Client: The target is an RNA-binding protein from a Betaproteobacteria bacterium: MKLWIGNIAPGTSDDEIKELLKKYSAQLECSTIEHVEGDGSRPAAMIEFSKGSTSALENLRLRLNGMYWKGRALVCSTMRF

The starting antibody Fv, numbered sequentially along each chain, is: VH: QVQLVQSGAEVKKPGSSVKVSCKASGGNLSNSTISWVRQAPGQGLEWMGWIILKFGFPNYAQKFQGRVIITADESSNTAYMELNSLKSEDTAVYYCAKTFAVKVYRGGTPIYELRDIWGQGTMVTVSS VL: DIVLTQTPLSLPVSLGDQASISCRSSQSLLDSDGDTYLHWYLQKPGQSPKLLIYKVSNRVSGVPDRFSGSGSGTDFTLKISRVEAEDLGVYFCSQTDPNDLWTFGAGTKLELK

Predicted structure:
Amino acid sequence: MKLWIGNIAPGTSDDEIKELLKKYSAQLECSTIEHVEGDGSRPAAMIEFSKGSTSALENLRLRLNGMYWKGRALVCSTMRF
Amino acid sequence: QVQLVQSGAEVKKPGSSVKVSCKASGGNLSNSTISWVRQAPGQGLEWMGWIILKFGFPNYAQKFQGRVIITADESSNTAYMELNSLKSEDTAVYYCAKTFAVKVYRGGTPIYELRDIWGQGTMVTVSS
Amino acid sequence: DIVLTQTPLSLPVSLGDQASISCRSSQSLLDSDGDTYLHWYLQKPGQSPKLLIYKVSNRVSGVPDRFSGSGSGTDFTLKISRVEAEDLGVYFCSQTDPNDLWTFGAGTKLELK
């Protein structure tokens, strides 16, 4: 299962993203974080989870989407690939 | 310098499908977002969607949801746009494009400048 | 969905004229990061579009300083202080939302009288 998190502040580390995910995803277990530069102003991350359900993932997306984190509002979507 | 080279012009019948390719040369686009934009003759630009080559992760404009399929082949550094159930109003030039930032130093201070790269366009004509 | 409305749709000029093109957005383009993601493209006859100005007022390297962009919120303007023959073509305003979705205005054709 995969989660896309967009509009991340430039220079955000993997550890910062892991801490955010742990705070809001008690039922999900992050396995990988892959950074996407996009146009460079609003980088994104692709998060893969090794454990959890589709409903837990959607709940995490809903909690993070629009949340202000590191000075801007996150944009989140789910992937099924 | 990265260039986007698109497949050649196509003539299609109504109800058929078209698949346009966009190959990057002179650089790797695996982590890049590639957009597809079309332009009907004498008309404006219309964004169709984007894909990230490495993940095959597409995002579609609402107008094209259900009719367009955007795919990628990372090993060949190529993105594809397939438009189904063609109608005469789908006659257009189809572009692939990328916008990115480069780091440039001004007096020792790094700044980011935006750049864009567009393919040459692919004319798709839908006629009976 | 964001709608960008350009005026005028056709702008006939003489070389050396000042030109002004307006773009109005149906909602604020100020993003939560403090930047405004309104861009201008020029499409010369027979060519692909090319980025001219990004984030309201920043010229791409190589763009002459006779081009200037301004505006905020929902109202934006592209100005050309002295039109040259190489400036003729269609100008599009564009926005990119935080998910990198693009929207374009209908275009303004800058053409000789």

Consultant: All structures and binding outcomes here are computed, and none is backed by experiment.

Client: What does heavy-chain N31K do in the first step?

Consultant: It makes a better predicted binder and becomes the running best. In CDR-H1, the asparagine only grazes target H35 and V36. The longer, positive lysine forms a salt bridge with target E34, which probably explains the gain.

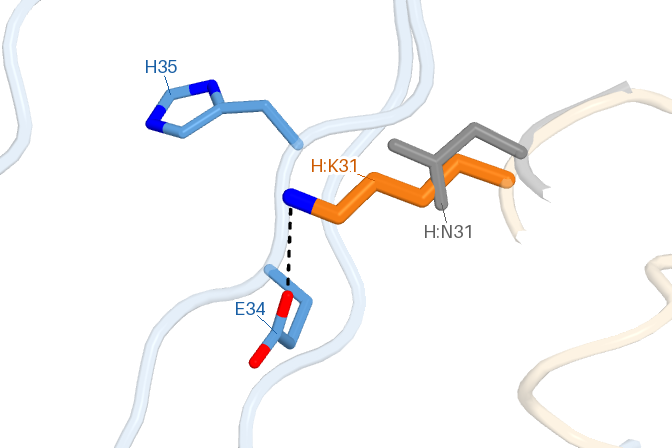
Heavy-chain N31K near target E34 and H35, with the old side chain gray, the new one orange and target residues blue. Throughout, dashed lines are the polar contacts of just the one model drawn; only those that persist from model to model count as bonds in the text.

Client: And light-chain S32D, in CDR-L1?

Consultant: That is far less likely to bind, by the model, and is dropped. The serine hydrogen-bonds to target N7 and the A73 backbone, and rests against Y68 and R72. The mutant cannot be placed reliably, so the cause is uncertain.

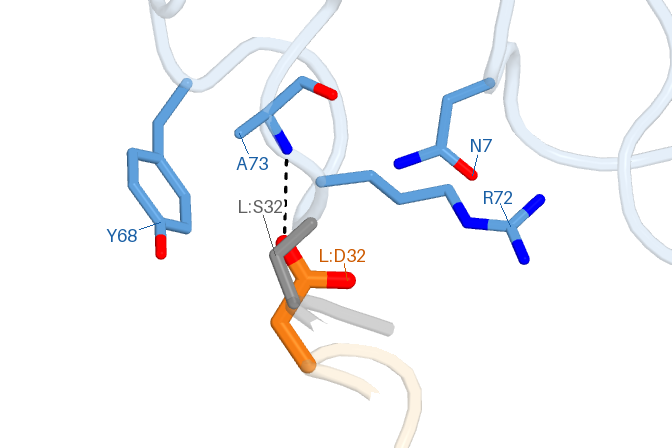
Light-chain S32D with target N7, Y68, R72 and A73.

Client: What about heavy-chain T99R with light-chain D31E?

Consultant: The pair is predicted to be helpful and joins the running best. Light-chain E31 keeps the salt bridge to target R42 and now lies against that arginine, although light-chain positions 31 and 32 lose their hydrogen bonds to target N7. Heavy-chain position 99 merely brushes target G38 either way. The glutamate's reach may matter, but neither mutation is isolated.

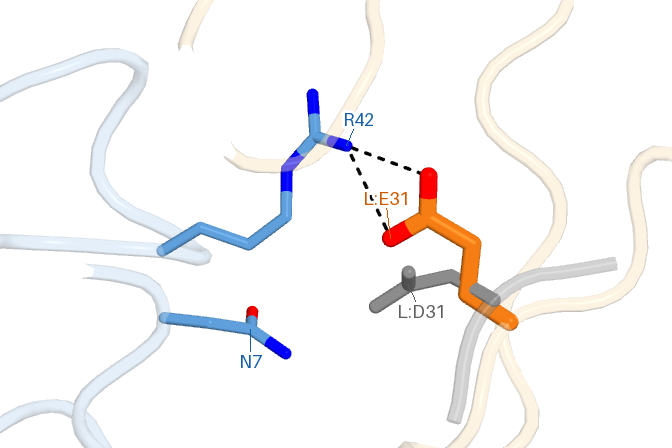
Light-chain D31E with target N7 and R42.

Client: How does light-chain D97T fare?

Consultant: It is predicted to be harmless, with no real gain, and is not kept. This CDR-L3 position hydrogen-bonds to target R42 through its backbone, which threonine does equally well.

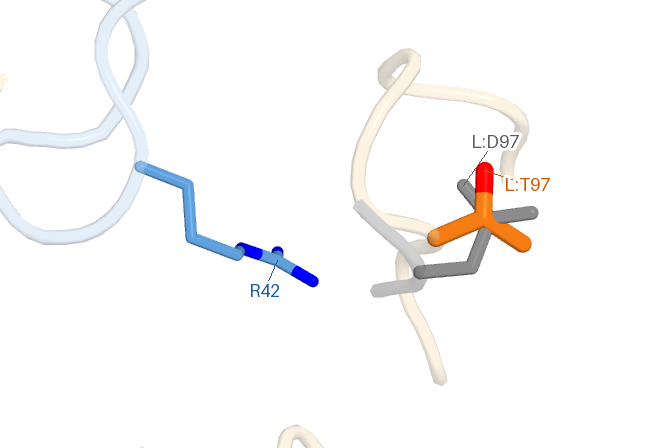
Light-chain D97T with target R42.

Client: Suppose heavy-chain A101L comes with light-chain E31D?

Consultant: The result is a poorer predicted binder, so both are discarded. The leucine, in CDR-H3, gains contact with target G40 and a backbone hydrogen bond to D39, while the aspartate regains target N7. However, heavy-chain K31 loses its bridge to target E34, and light-chain K55 and T96 lose hydrogen bonds to target S41 and R42, respectively. Those losses may outweigh the gains.

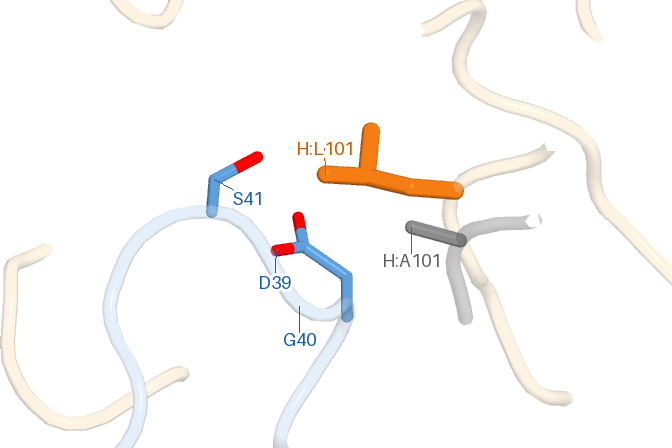
Heavy-chain A101L with target D39, G40 and S41.

Client: What happens with heavy-chain F100R?

Consultant: The design is about as likely to bind, by the model, and the running best stands. The phenylalanine only skims target G38 and the arginine finds no lasting partner, so this position seems to contribute little.

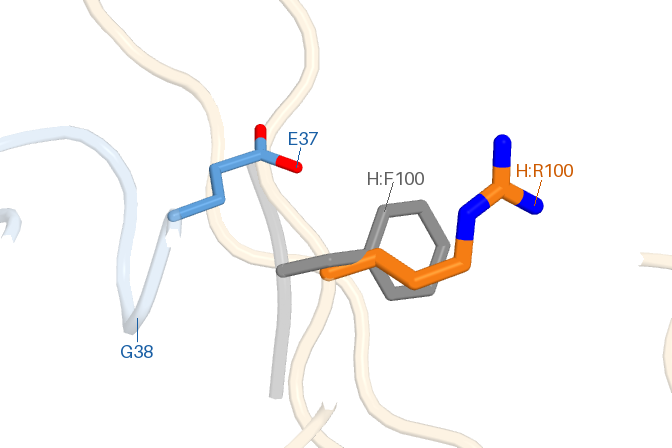
Heavy-chain F100R with target E37 and G38.

Client: And heavy-chain I52L, F55W and A101V together?

Consultant: They are predicted to be harmful and are left out. In CDR-H2, L52 keeps target V36 but loses W4, while the tryptophan spreads beyond target E34 and M46 to K2, T32 and E48. V101 settles against target D39 and G40. Contact broadens overall, so it does not explain the decline.

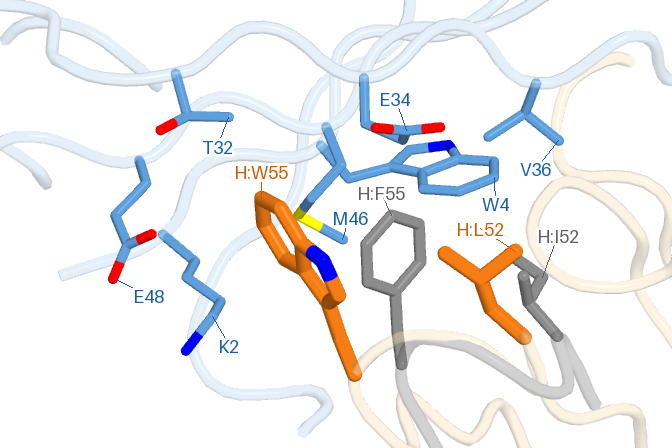
Heavy-chain F55W and I52L with target K2, W4, T32, E34, V36, M46 and E48.

Client: What of heavy-chain K98F and A101N with light-chain K55Y?

Consultant: This is a much poorer predicted binder and is set aside. Heavy-chain position 98 makes no stable target contact either way, and N101 hydrogen-bonds to the target's D39 backbone. But the tyrosine gives up the lysine's hydrogen bond to target S41, and light-chain E31 loses its bridge to R42. A loosened hold on that loop is a plausible cause.

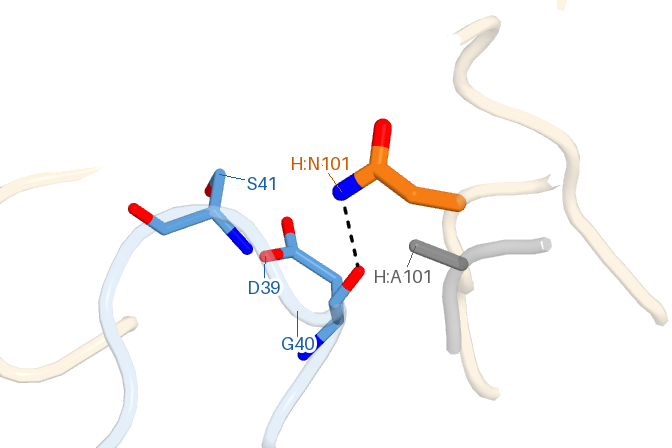
Heavy-chain A101N with target D39, G40 and S41.

Client: How about heavy-chain F55L alone?

Consultant: It is predicted to be harmless but no improvement, so F55 stays. Leucine covers target E34 and M46 just as phenylalanine does, suggesting that hydrophobic bulk suffices without an aromatic ring.

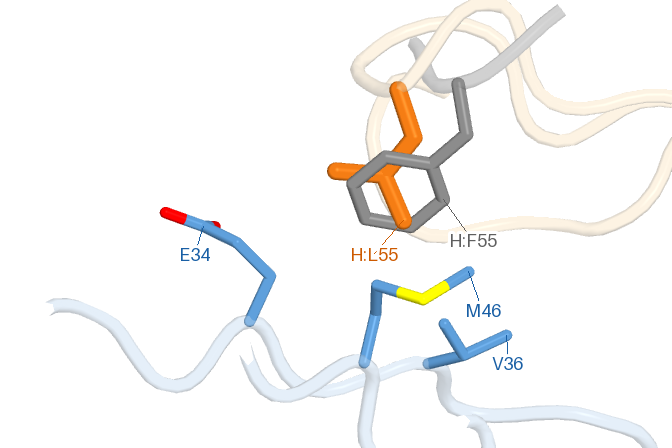
Heavy-chain F55L with target E34, V36 and M46.

Client: What follows from heavy-chain R99I with light-chain E31L?

Consultant: Binding becomes far less likely, by the model, and neither is retained. The isoleucine stays at the fringe, near target G38 and D39. The uncharged leucine cannot form a salt bridge with target R42, and light-chain Y37 and K55 let go of target S41. The missing acid is the likelier culprit, though the heavy-chain mutation could contribute.

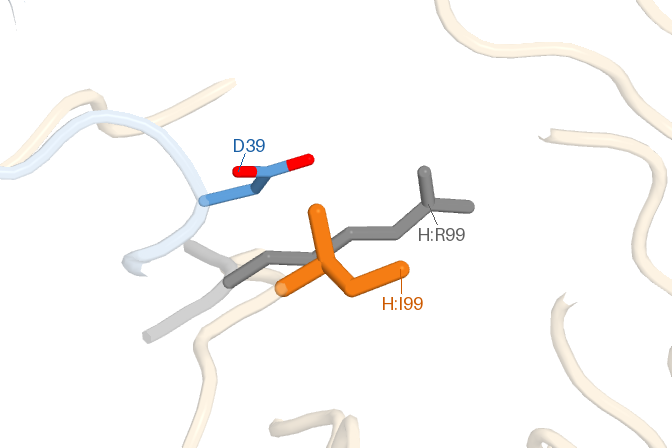
Heavy-chain R99I with target D39.

Client: And light-chain N99L?

Consultant: The mutation is predicted to be harmful, so N99 remains. Both side chains sit against target V75. Leucine would seem to suit a valine neighbor, and the contacts do not account for the result.

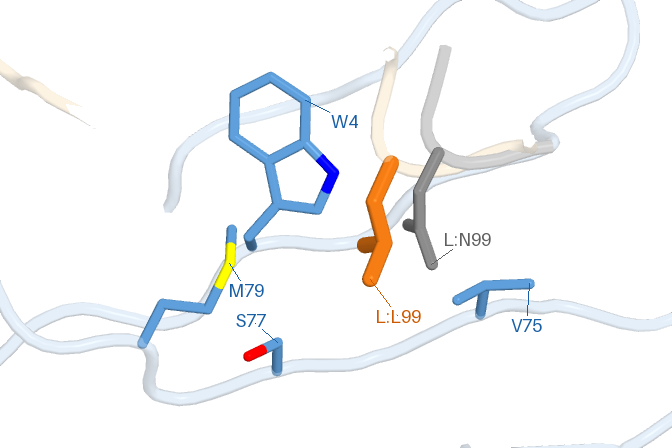
Light-chain N99L with target W4, V75, S77 and M79.

Client: What about heavy-chain Y112L with light-chain S32D and D97T?

Consultant: This combination is more likely to bind, by the model, and becomes the running best. L112 rests on target G40, which the tyrosine hardly reached. D32 loses the hydrogen bond to target A73 but stays against R72, whose charge may suit it. T97 keeps its backbone bond to target R42, and heavy-chain K54 regains a bridge to target E34. No single mutation can take the credit. Since S32D alone was strongly unfavorable earlier, its effect apparently depends on the surrounding sequence.

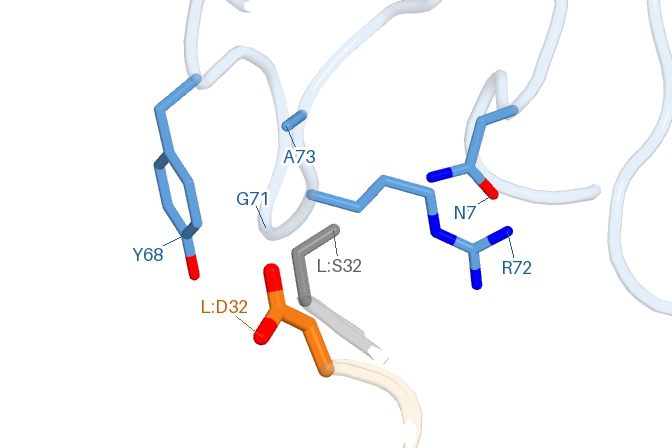
Light-chain S32D with target N7, Y68, G71, R72 and A73.

Client: What does light-chain D100E change?

Consultant: It gives an equally good predicted binder and is not adopted. The aspartate has no persistent target contact, and the glutamate only brushes target G38 and D39, where another acid has little to offer.

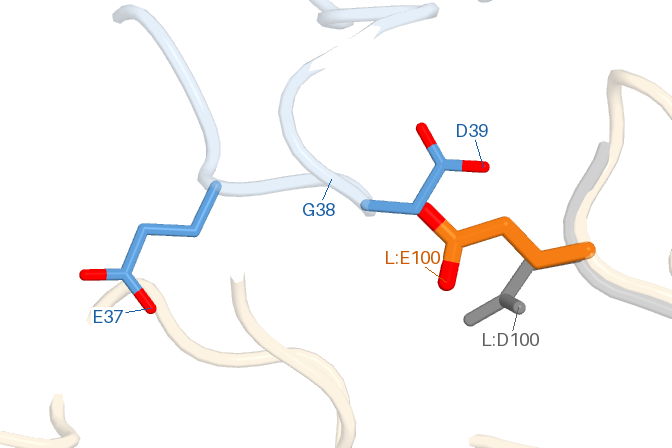
Light-chain D100E with target E37, G38 and D39.

Client: What if heavy-chain K31N and light-chain E31D and D32S restore those starting residues?

Consultant: That yields a poorer predicted binder, leaving the running best intact. The light chain recovers hydrogen bonds to target N7 and A73. Yet heavy-chain position 31 loses its bridge to target E34, and heavy-chain F55 and F57 slip away from target K2. Consistent with the first step, losing the lysine may be part of the cost.

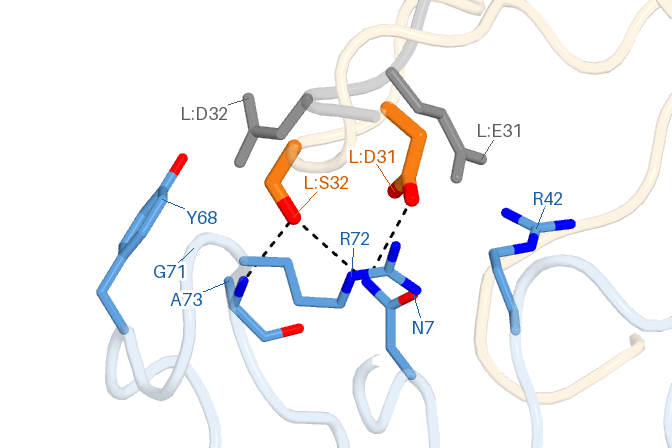
Light-chain D32S and E31D with target N7, R42, Y68, G71, R72 and A73.

Client: And heavy-chain F55W and P58L with light-chain T96V?

Consultant: The set is predicted to be very harmful and is rejected. The tryptophan misses target E48, and the leucine abandons the proline's contact with target M79. Valine lacks threonine's hydroxyl, leaving only the backbone hydrogen bond to target R42. Any of these losses could contribute.

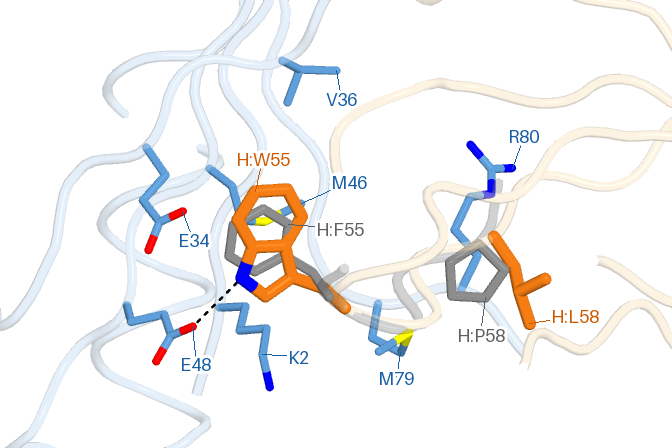
Heavy-chain F55W and P58L with target K2, E34, V36, M46, E48, M79 and R80.

Client: Which design is best overall?

Consultant: The one carrying heavy-chain N31K, T99R and Y112L with light-chain D31E, S32D and D97T. It is a far better predicted binder than the start, with a confidently modelled interface: VH: QVQLVQSGAEVKKPGSSVKVSCKASGGNLSKSTISWVRQAPGQGLEWMGWIILKFGFPNYAQKFQGRVIITADESSNTAYMELNSLKSEDTAVYYCAKRFAVKVYRGGTPILELRDIWGQGTMVTVSS VL: DIVLTQTPLSLPVSLGDQASISCRSSQSLLEDDGDTYLHWYLQKPGQSPKLLIYKVSNRVSGVPDRFSGSGSGTDFTLKISRVEAEDLGVYFCSQTTPNDLWTFGAGTKLELK

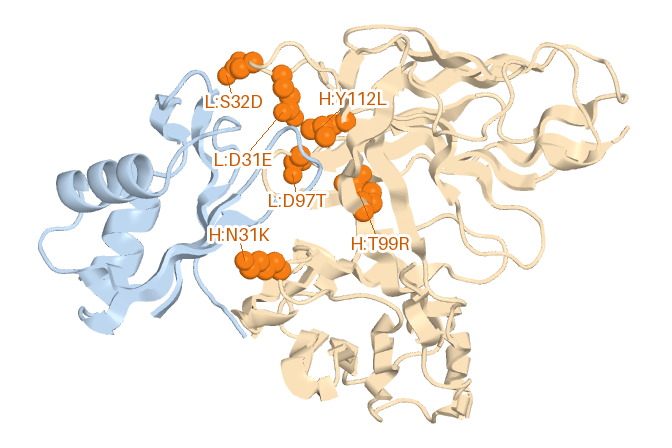
The final complex, with the target pale blue, the binder pale orange and side chains that differ from the start as orange spheres.

Client: So what does this target want from a binder?

Consultant: The predictions favor positive heavy-chain K31 and K54 beside target E34. They also favor hydrophobic heavy-chain W50, I52, F55, F57 and P58 across target W4, V36, M46 and M79, with leucine tolerated at 55. At the target's S41 and R42 loop, they favor an acid at light-chain 31, the ring of light-chain Y37, and hydrogen bonds from light-chain K55 and T96. Light-chain 97 binds through its backbone and accepts aspartate or threonine.

They disfavor light-chain N99L, and light-chain S32D without accompanying mutations. Designs that enlarge heavy-chain A101, put tryptophan at heavy-chain 55 or strip polar contacts from target S41 and R42 are also poorer predicted binders, though those mutations appear only in combinations.